Scientist: The target is a DUF3848 domain-containing protein from Blautia, and the binder is a nanobody.

Target sequence: MGVKQDYLMRMINDIVRGLALVLTGKKEVRYELPQEQERTEEENLYARILEMADRGEINEAENILLGDFPENTPDYGIMVADFYQHLDEFDDDFLEEHDYSREEILEGLESLAEEYGLTES

Starting binder: QVQLVESGGGVVQPGRSLRLSCAASGFTFSSGFMGWYRQAPGKQRELVASIYLLSGKANYADSVKGRFTISRDNSKNTMYLQMNSLKPEDTAVYYCAKRSLEPFGGRAQYWGQGTQVTVSS

This is the structural model for those sequences.
Amino acid sequence: MGVKQDYLMRMINDIVRGLALVLTGKKEVRYELPQEQERTEEENLYARILEMADRGEINEAENILLGDFPENTPDYGIMVADFYQHLDEFDDDFLEEHDYSREEILEGLESLAEEYGLTES
Amino acid sequence: QVQLVESGGGVVQPGRSLRLSCAASGFTFSSGFMGWYRQAPGKQRELVASIYLLSGKANYADSVKGRFTISRDNSKNTMYLQMNSLKPEDTAVYYCAKRSLEPFGGRAQYWGQGTQVTVSS
């Protein structure tokens, strides 16, 4: 359990570093939401998606972000990377209680990296 | 170029099953996010089921959970939707889609032309 989780956390961090360089040219890839009054409609939706995840509606939040988010959203790849980093901040018990796992965080990030040509395989 | 071709639609009685296929070309079926969407007359297109091609992780709309199963066969570059216990409200044109991402652009989708599913007595 602990050795596997350490391995997963390292793999997640490695992918995030690769995505950060490609997407931002920096060591971090995070999406910074403007203050509520300055948000676009897409940013308001993303804020609600993060709130859903915080309430434990993780699979539902993921489904909206990946499948029902507006097309042509600026910096969408950065939002997706930010979302999985947000999920990675939850402990394993919280993820498991809500029918999710750290393995699924890794899979989401690996899929994102593949779309940008960063996968090792 | 990416092409997606749906097949397997038809007219069936309530309670019966259908299996949809989405044959893909123009990319390797190794990783990425794909989904089945549907659009009933006068309604917005909605996500029905989605799958990560690498892991096989699937997500479903609440209205189809337990009845529909999404899957893929990477060696055949084909995604499937098994639709059991069909109801009249499942009547729609069904589309397969593949997500395309750009580092600084928005989310984009490649769409098939659709296949009609009609559930009526």

Where is the site?

Colleague: It spans helical stretches around target L66 and E104 to Y116, plus the loop leading into target Y76. Every structure and binding effect we discuss is computed, not measured.

Scientist: Binder G105, in CDR3, makes a backbone hydrogen bond to target Y76. Does the G105R variant bind more tightly than the start?

Colleague: No, predicted binding is far weaker, and no reliable pose emerges. The loop probably needs glycine's small size or flexibility. The start remains the working design.

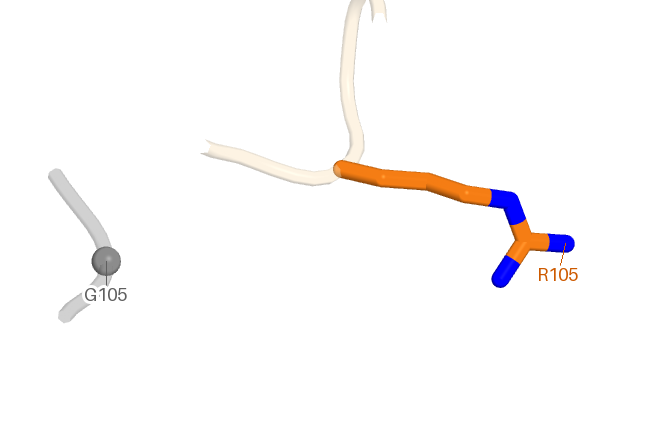
G105R overlaid on the earlier pose, with the old side chain gray and the new one orange; target residues, blue in close-ups, are too distant to appear here. Dashes in these pictures mark polar contacts in a single prediction; the text counts only contacts that most of the models share.

Scientist: In CDR2, Y52 rests against target L66, G108 and S111 and hydrogen-bonds to Y84. How does Y52F alter recognition?

Colleague: Predicted recognition improves, so the working design takes F52. The ring keeps its packing without the hydrogen bond, which suggests the hydroxyl does not repay the cost of leaving water.

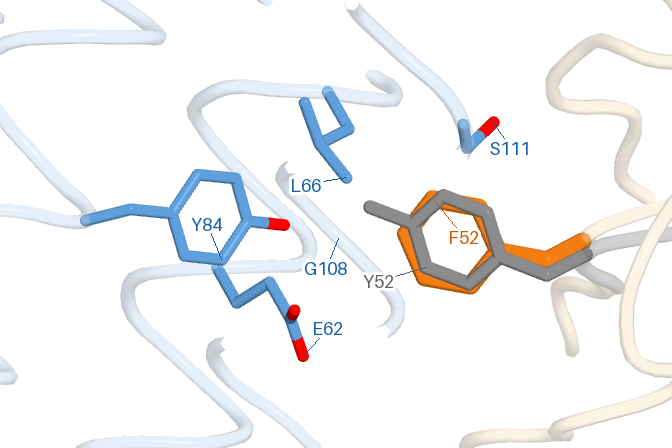
Y52F beside target E62, L66, Y84, G108 and S111.

Scientist: K57, also in CDR2, now lies against target E104 in a salt bridge. What is your best estimate for K57R?

Colleague: It strengthens binding, by this estimate, and is carried forward. Arginine bridges target E62, E104 and E107, although binder S31 loses its hydrogen bond to target E114. The broad guanidinium group likely serves several carboxylates better than lysine's amine.

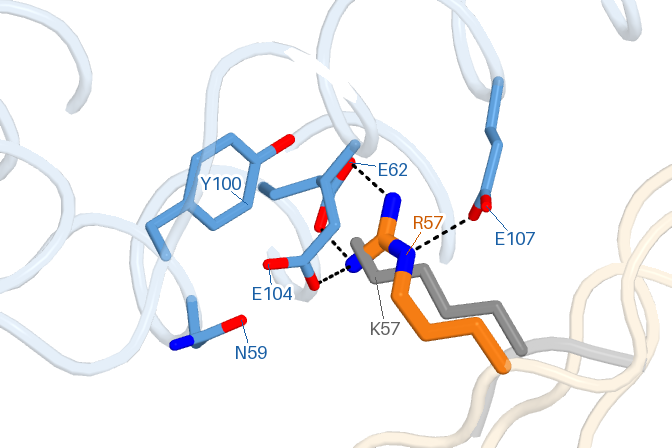
K57R with target E62, E104 and E107.

Scientist: Suppose I introduce R57S, replacing the arginine among those glutamates. What happens to binding?

Colleague: Predicted binding decreases sharply. Serine offers only a hydrogen bond to target E107, and presumably lacks the reach and charge for the rest. R57 stays.

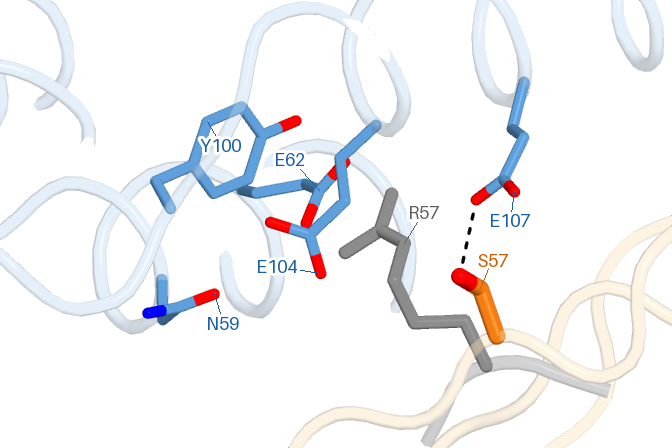
R57S with target E62, E104 and E107.

Scientist: F33, in CDR1, covers target L66 and G67. Does F33R sacrifice binding strength?

Colleague: Yes, a great deal in the prediction, which gives no trustworthy pose. A charged group is probably a poor substitute for a ring on this nonpolar patch.

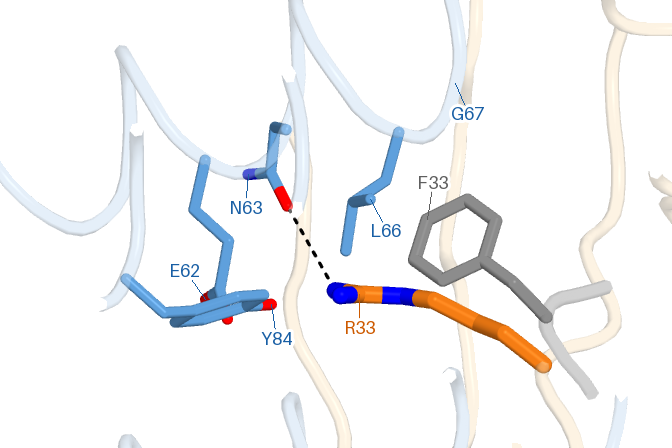
F33R near target N63, L66 and G67.

Scientist: R99, in CDR3, contacts target L66 and Y76 and forms a salt bridge with E115. Does R99P bind more tightly than the working design?

Colleague: No, computed binding is essentially unchanged, and the mutation is not kept. Proline only grazes target L66 and E115, while binder S31 and F52 adjust their contacts. Arginine's interactions apparently bring little net benefit here.

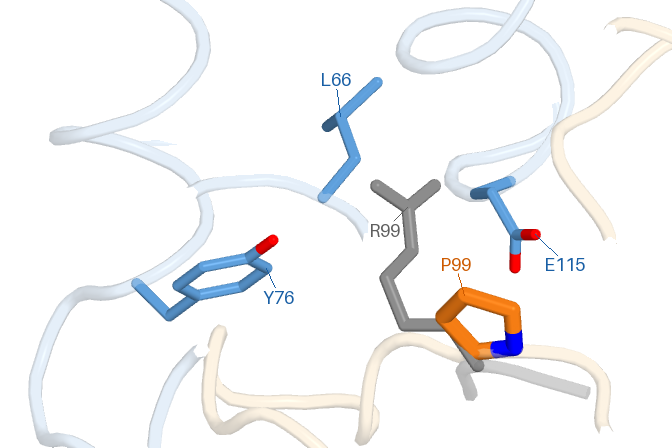
R99P with target L66, Y76 and E115.

Scientist: How does R99L, replacing that same arginine, alter recognition?

Colleague: Modelled recognition improves, and L99 joins the working design. Leucine sits against target L66 with no salt bridge. Binder S31 trades packing for a hydrogen bond to target E114, F52 gains contact with target E107, and binder W111 bonds to target E71 as binder Q109 eases away from it. The position seems to suit a nonpolar side chain that reaches further than proline.

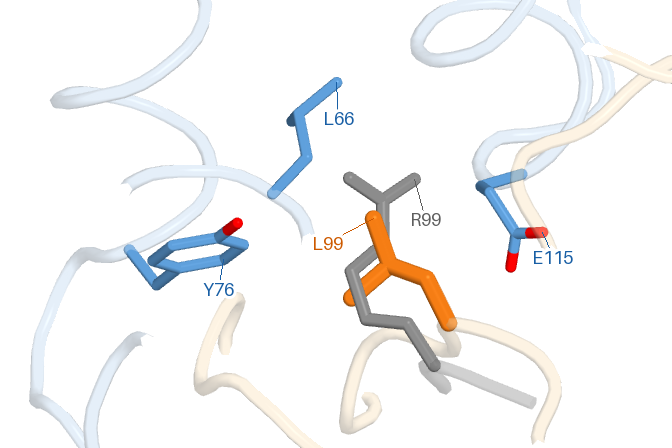
R99L with target L66, Y76 and E115.

Scientist: Q109, in CDR3, now only brushes target G67 and E71. Would you estimate that Q109D strengthens, weakens or preserves binding?

Colleague: It weakens it greatly, by this estimate. Aspartate finds no lasting contact, binder L99 and R107 lose interactions with target L66, and W111 loses its bond to target E71. A shorter reach or charge repulsion could be responsible.

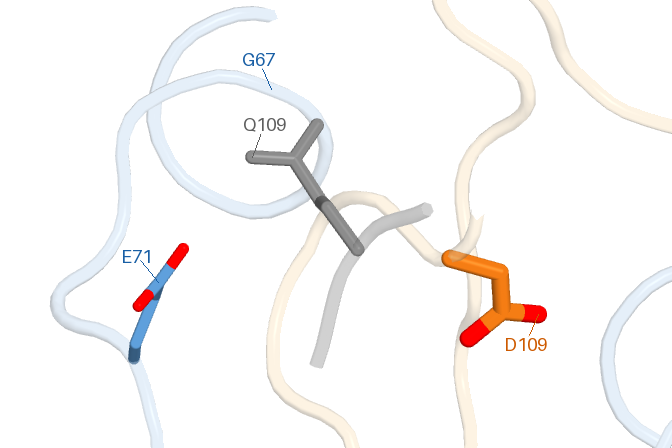
Q109D near target G67 and E71.

Scientist: And if I replace that lightly touching glutamine with a neutral residue, Q109N?

Colleague: Predicted binding again decreases steeply. Asparagine skims target E71, and binder L99 comes off target L66. Charge alone cannot explain both designs, so glutamine's length may help support the loop. Q109 stays.

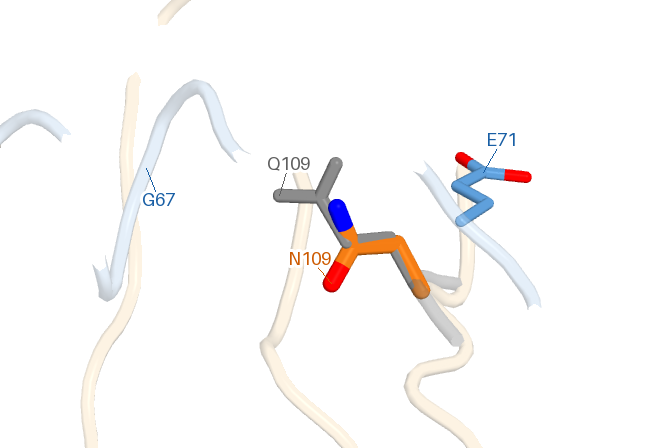
Q109N near target G67 and E71.

Scientist: Binder F52 now nestles against target E62, L66 and E107. Does F52I sacrifice strength?

Colleague: Yes, much of the predicted strength goes. Isoleucine hardly reaches target E62, and binder R57 loses its bridge to target E107. A branched side chain apparently cannot fill the space the flat ring occupies.

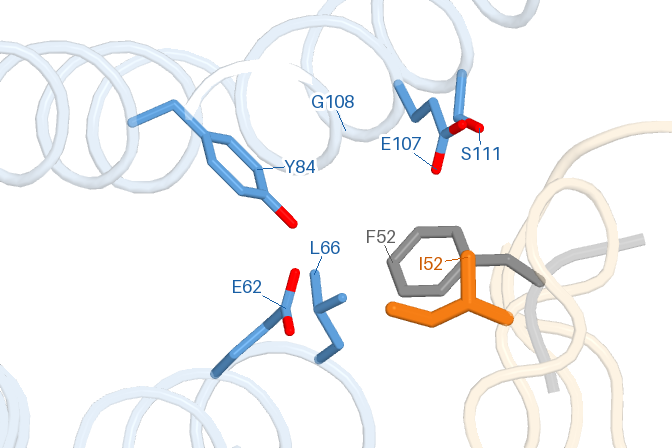
F52I among target E62, L66, Y84 and E107.

Scientist: L101, in CDR3, lies against target Y76, E115 and Y116. Does L101P bind more tightly?

Colleague: No, modelled binding is far weaker. Proline still meets target E115 and Y116, but the binder shifts and its G105 loses backbone bonds to target Y76 and G77. Proline's rigidity probably distorts the loop.

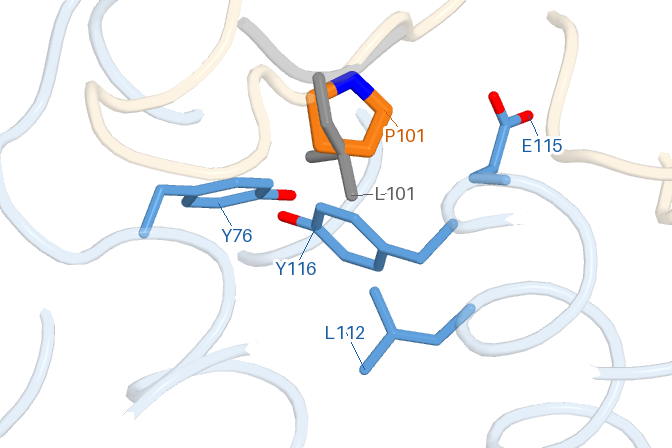
L101P with target Y76, L112, E115 and Y116.

Scientist: L54, in CDR2, makes only glancing contact with target E107 and E110. How does L54Y alter recognition?

Colleague: Predicted recognition worsens greatly. Tyrosine merely brushes target E107, and binder W111 loses its bond to target E71. These contacts do not explain so large a drop.

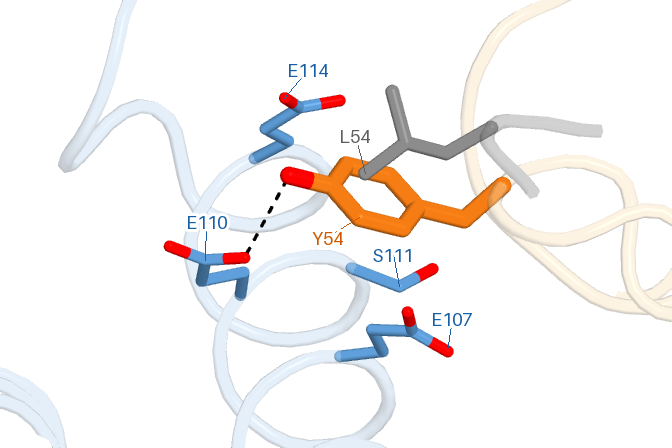
L54Y near target E107, E110, S111 and E114.

Scientist: Binder F33 still covers target L66 and G67. What is your estimate for F33R now that L99 is present?

Colleague: It weakens binding severely, by this estimate. Arginine touches target L66, but the pose moves. Despite new contacts elsewhere, binder Y37, S50 and F52 lose interactions with target G67, N63 and L66, respectively. The ring likely helps seat this whole face.

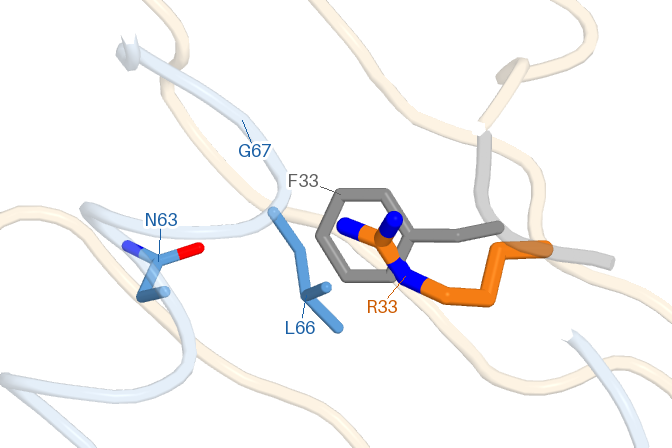
F33R with target N63, L66 and G67.

Scientist: S55, in CDR2, hydrogen-bonds to target E107 through both backbone and side chain. What happens if I introduce S55K?

Colleague: Computed binding decreases sharply. Lysine leans on target E107 and bridges to E110, but the hydrogen bonds go, and binder F33 and L47 leave target G67. The added salt bridge seems not to make up for serine's close fit.

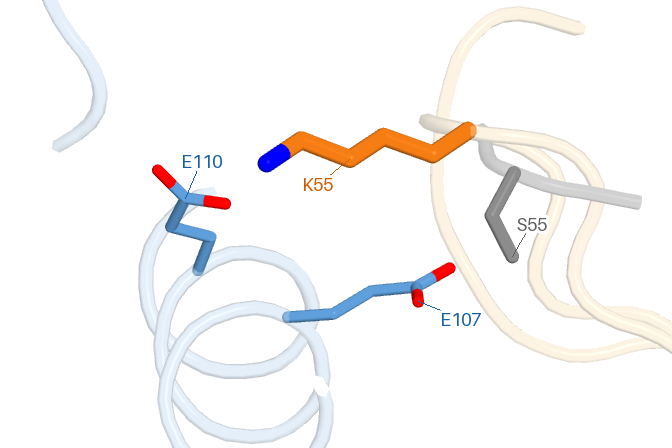
S55K beside target E107 and E110.

Scientist: Binder R57 still pairs with target E62, E104 and E107. Does R57Y sacrifice strength?

Colleague: Yes, the predicted loss is large, and the pose is uncertain. A neutral ring presumably cannot satisfy the acidic cluster.

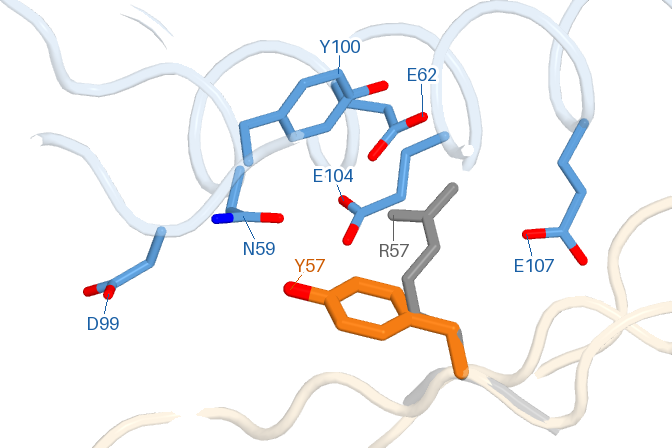
R57Y overlaid on the earlier pose, near target E62, E104 and E107.

Scientist: Back at binder L54, on the fringe of target E107 and E110, does L54K bind more tightly?

Colleague: Yes, it is predicted to bind more tightly, and it becomes the working design. Lysine forms a salt bridge with target E110, while binder R57, L99 and S100 gain contacts with target E104, Y76 and E115, respectively. A flexible cation likely suits this acidic edge better than leucine or tyrosine.

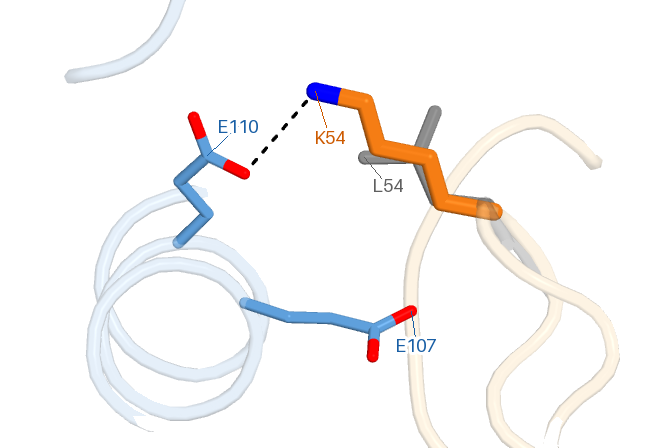
L54K beside target E107 and E110.

Scientist: Binder R57 now bonds to the backbone of target E104 as well as making its salt bridges. How does R57L alter recognition?

Colleague: Predicted recognition becomes far worse, with no dependable pose. Like serine and tyrosine, leucine lacks the positive charge this position appears to need.

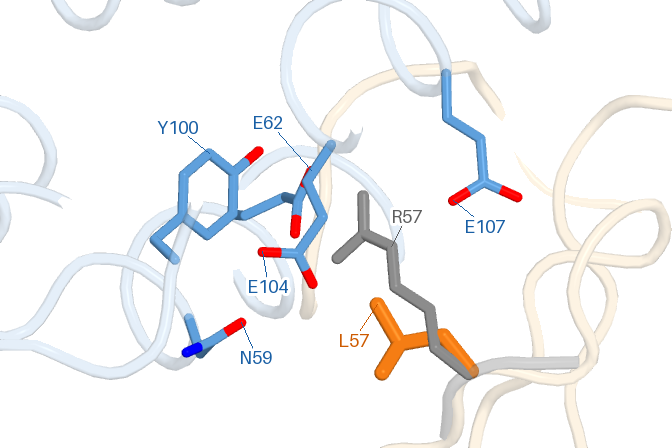
R57L overlaid on the earlier pose, near target E62, E104 and E107.

Scientist: Which design ranks highest overall?

Colleague: Y52F/L54K/K57R/R99L, which has a confidently modelled interface and is predicted to bind far better than the start.

Its sequence is: QVQLVESGGGVVQPGRSLRLSCAASGFTFSSGFMGWYRQAPGKQRELVASIFLKSGRANYADSVKGRFTISRDNSKNTMYLQMNSLKPEDTAVYYCAKLSLEPFGGRAQYWGQGTQVTVSS

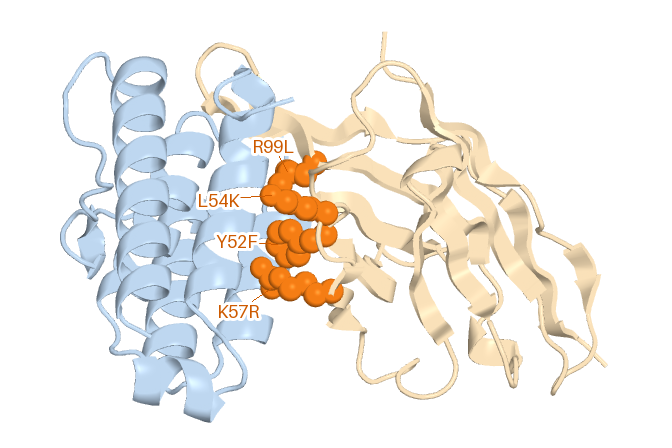
The final complex, with the target pale blue, the binder pale orange and the side chains that differ from the start as orange spheres.

Scientist: So what does this target want from a binder?

Colleague: The predictions favor a nonpolar centre over target L66 and Y76, with phenylalanines at binder positions 33 and 52 and leucines at 99 and 101. Beside it, they favor well-placed positive charge: binder R57 among target E62, E104 and E107, and binder K54 facing target E110. They also favor keeping the binder's small, hydrogen-bonding S55, its G105 for backbone pairing, and the full length of Q109.

In the binder, they argue against arginine at 33 or 105, isoleucine at 52, tyrosine at 54, neutral residues at 57 and proline at 101. Even on this acidic surface, positive charge depends on position: lysine is favored at 54 and strongly disfavored next door at 55.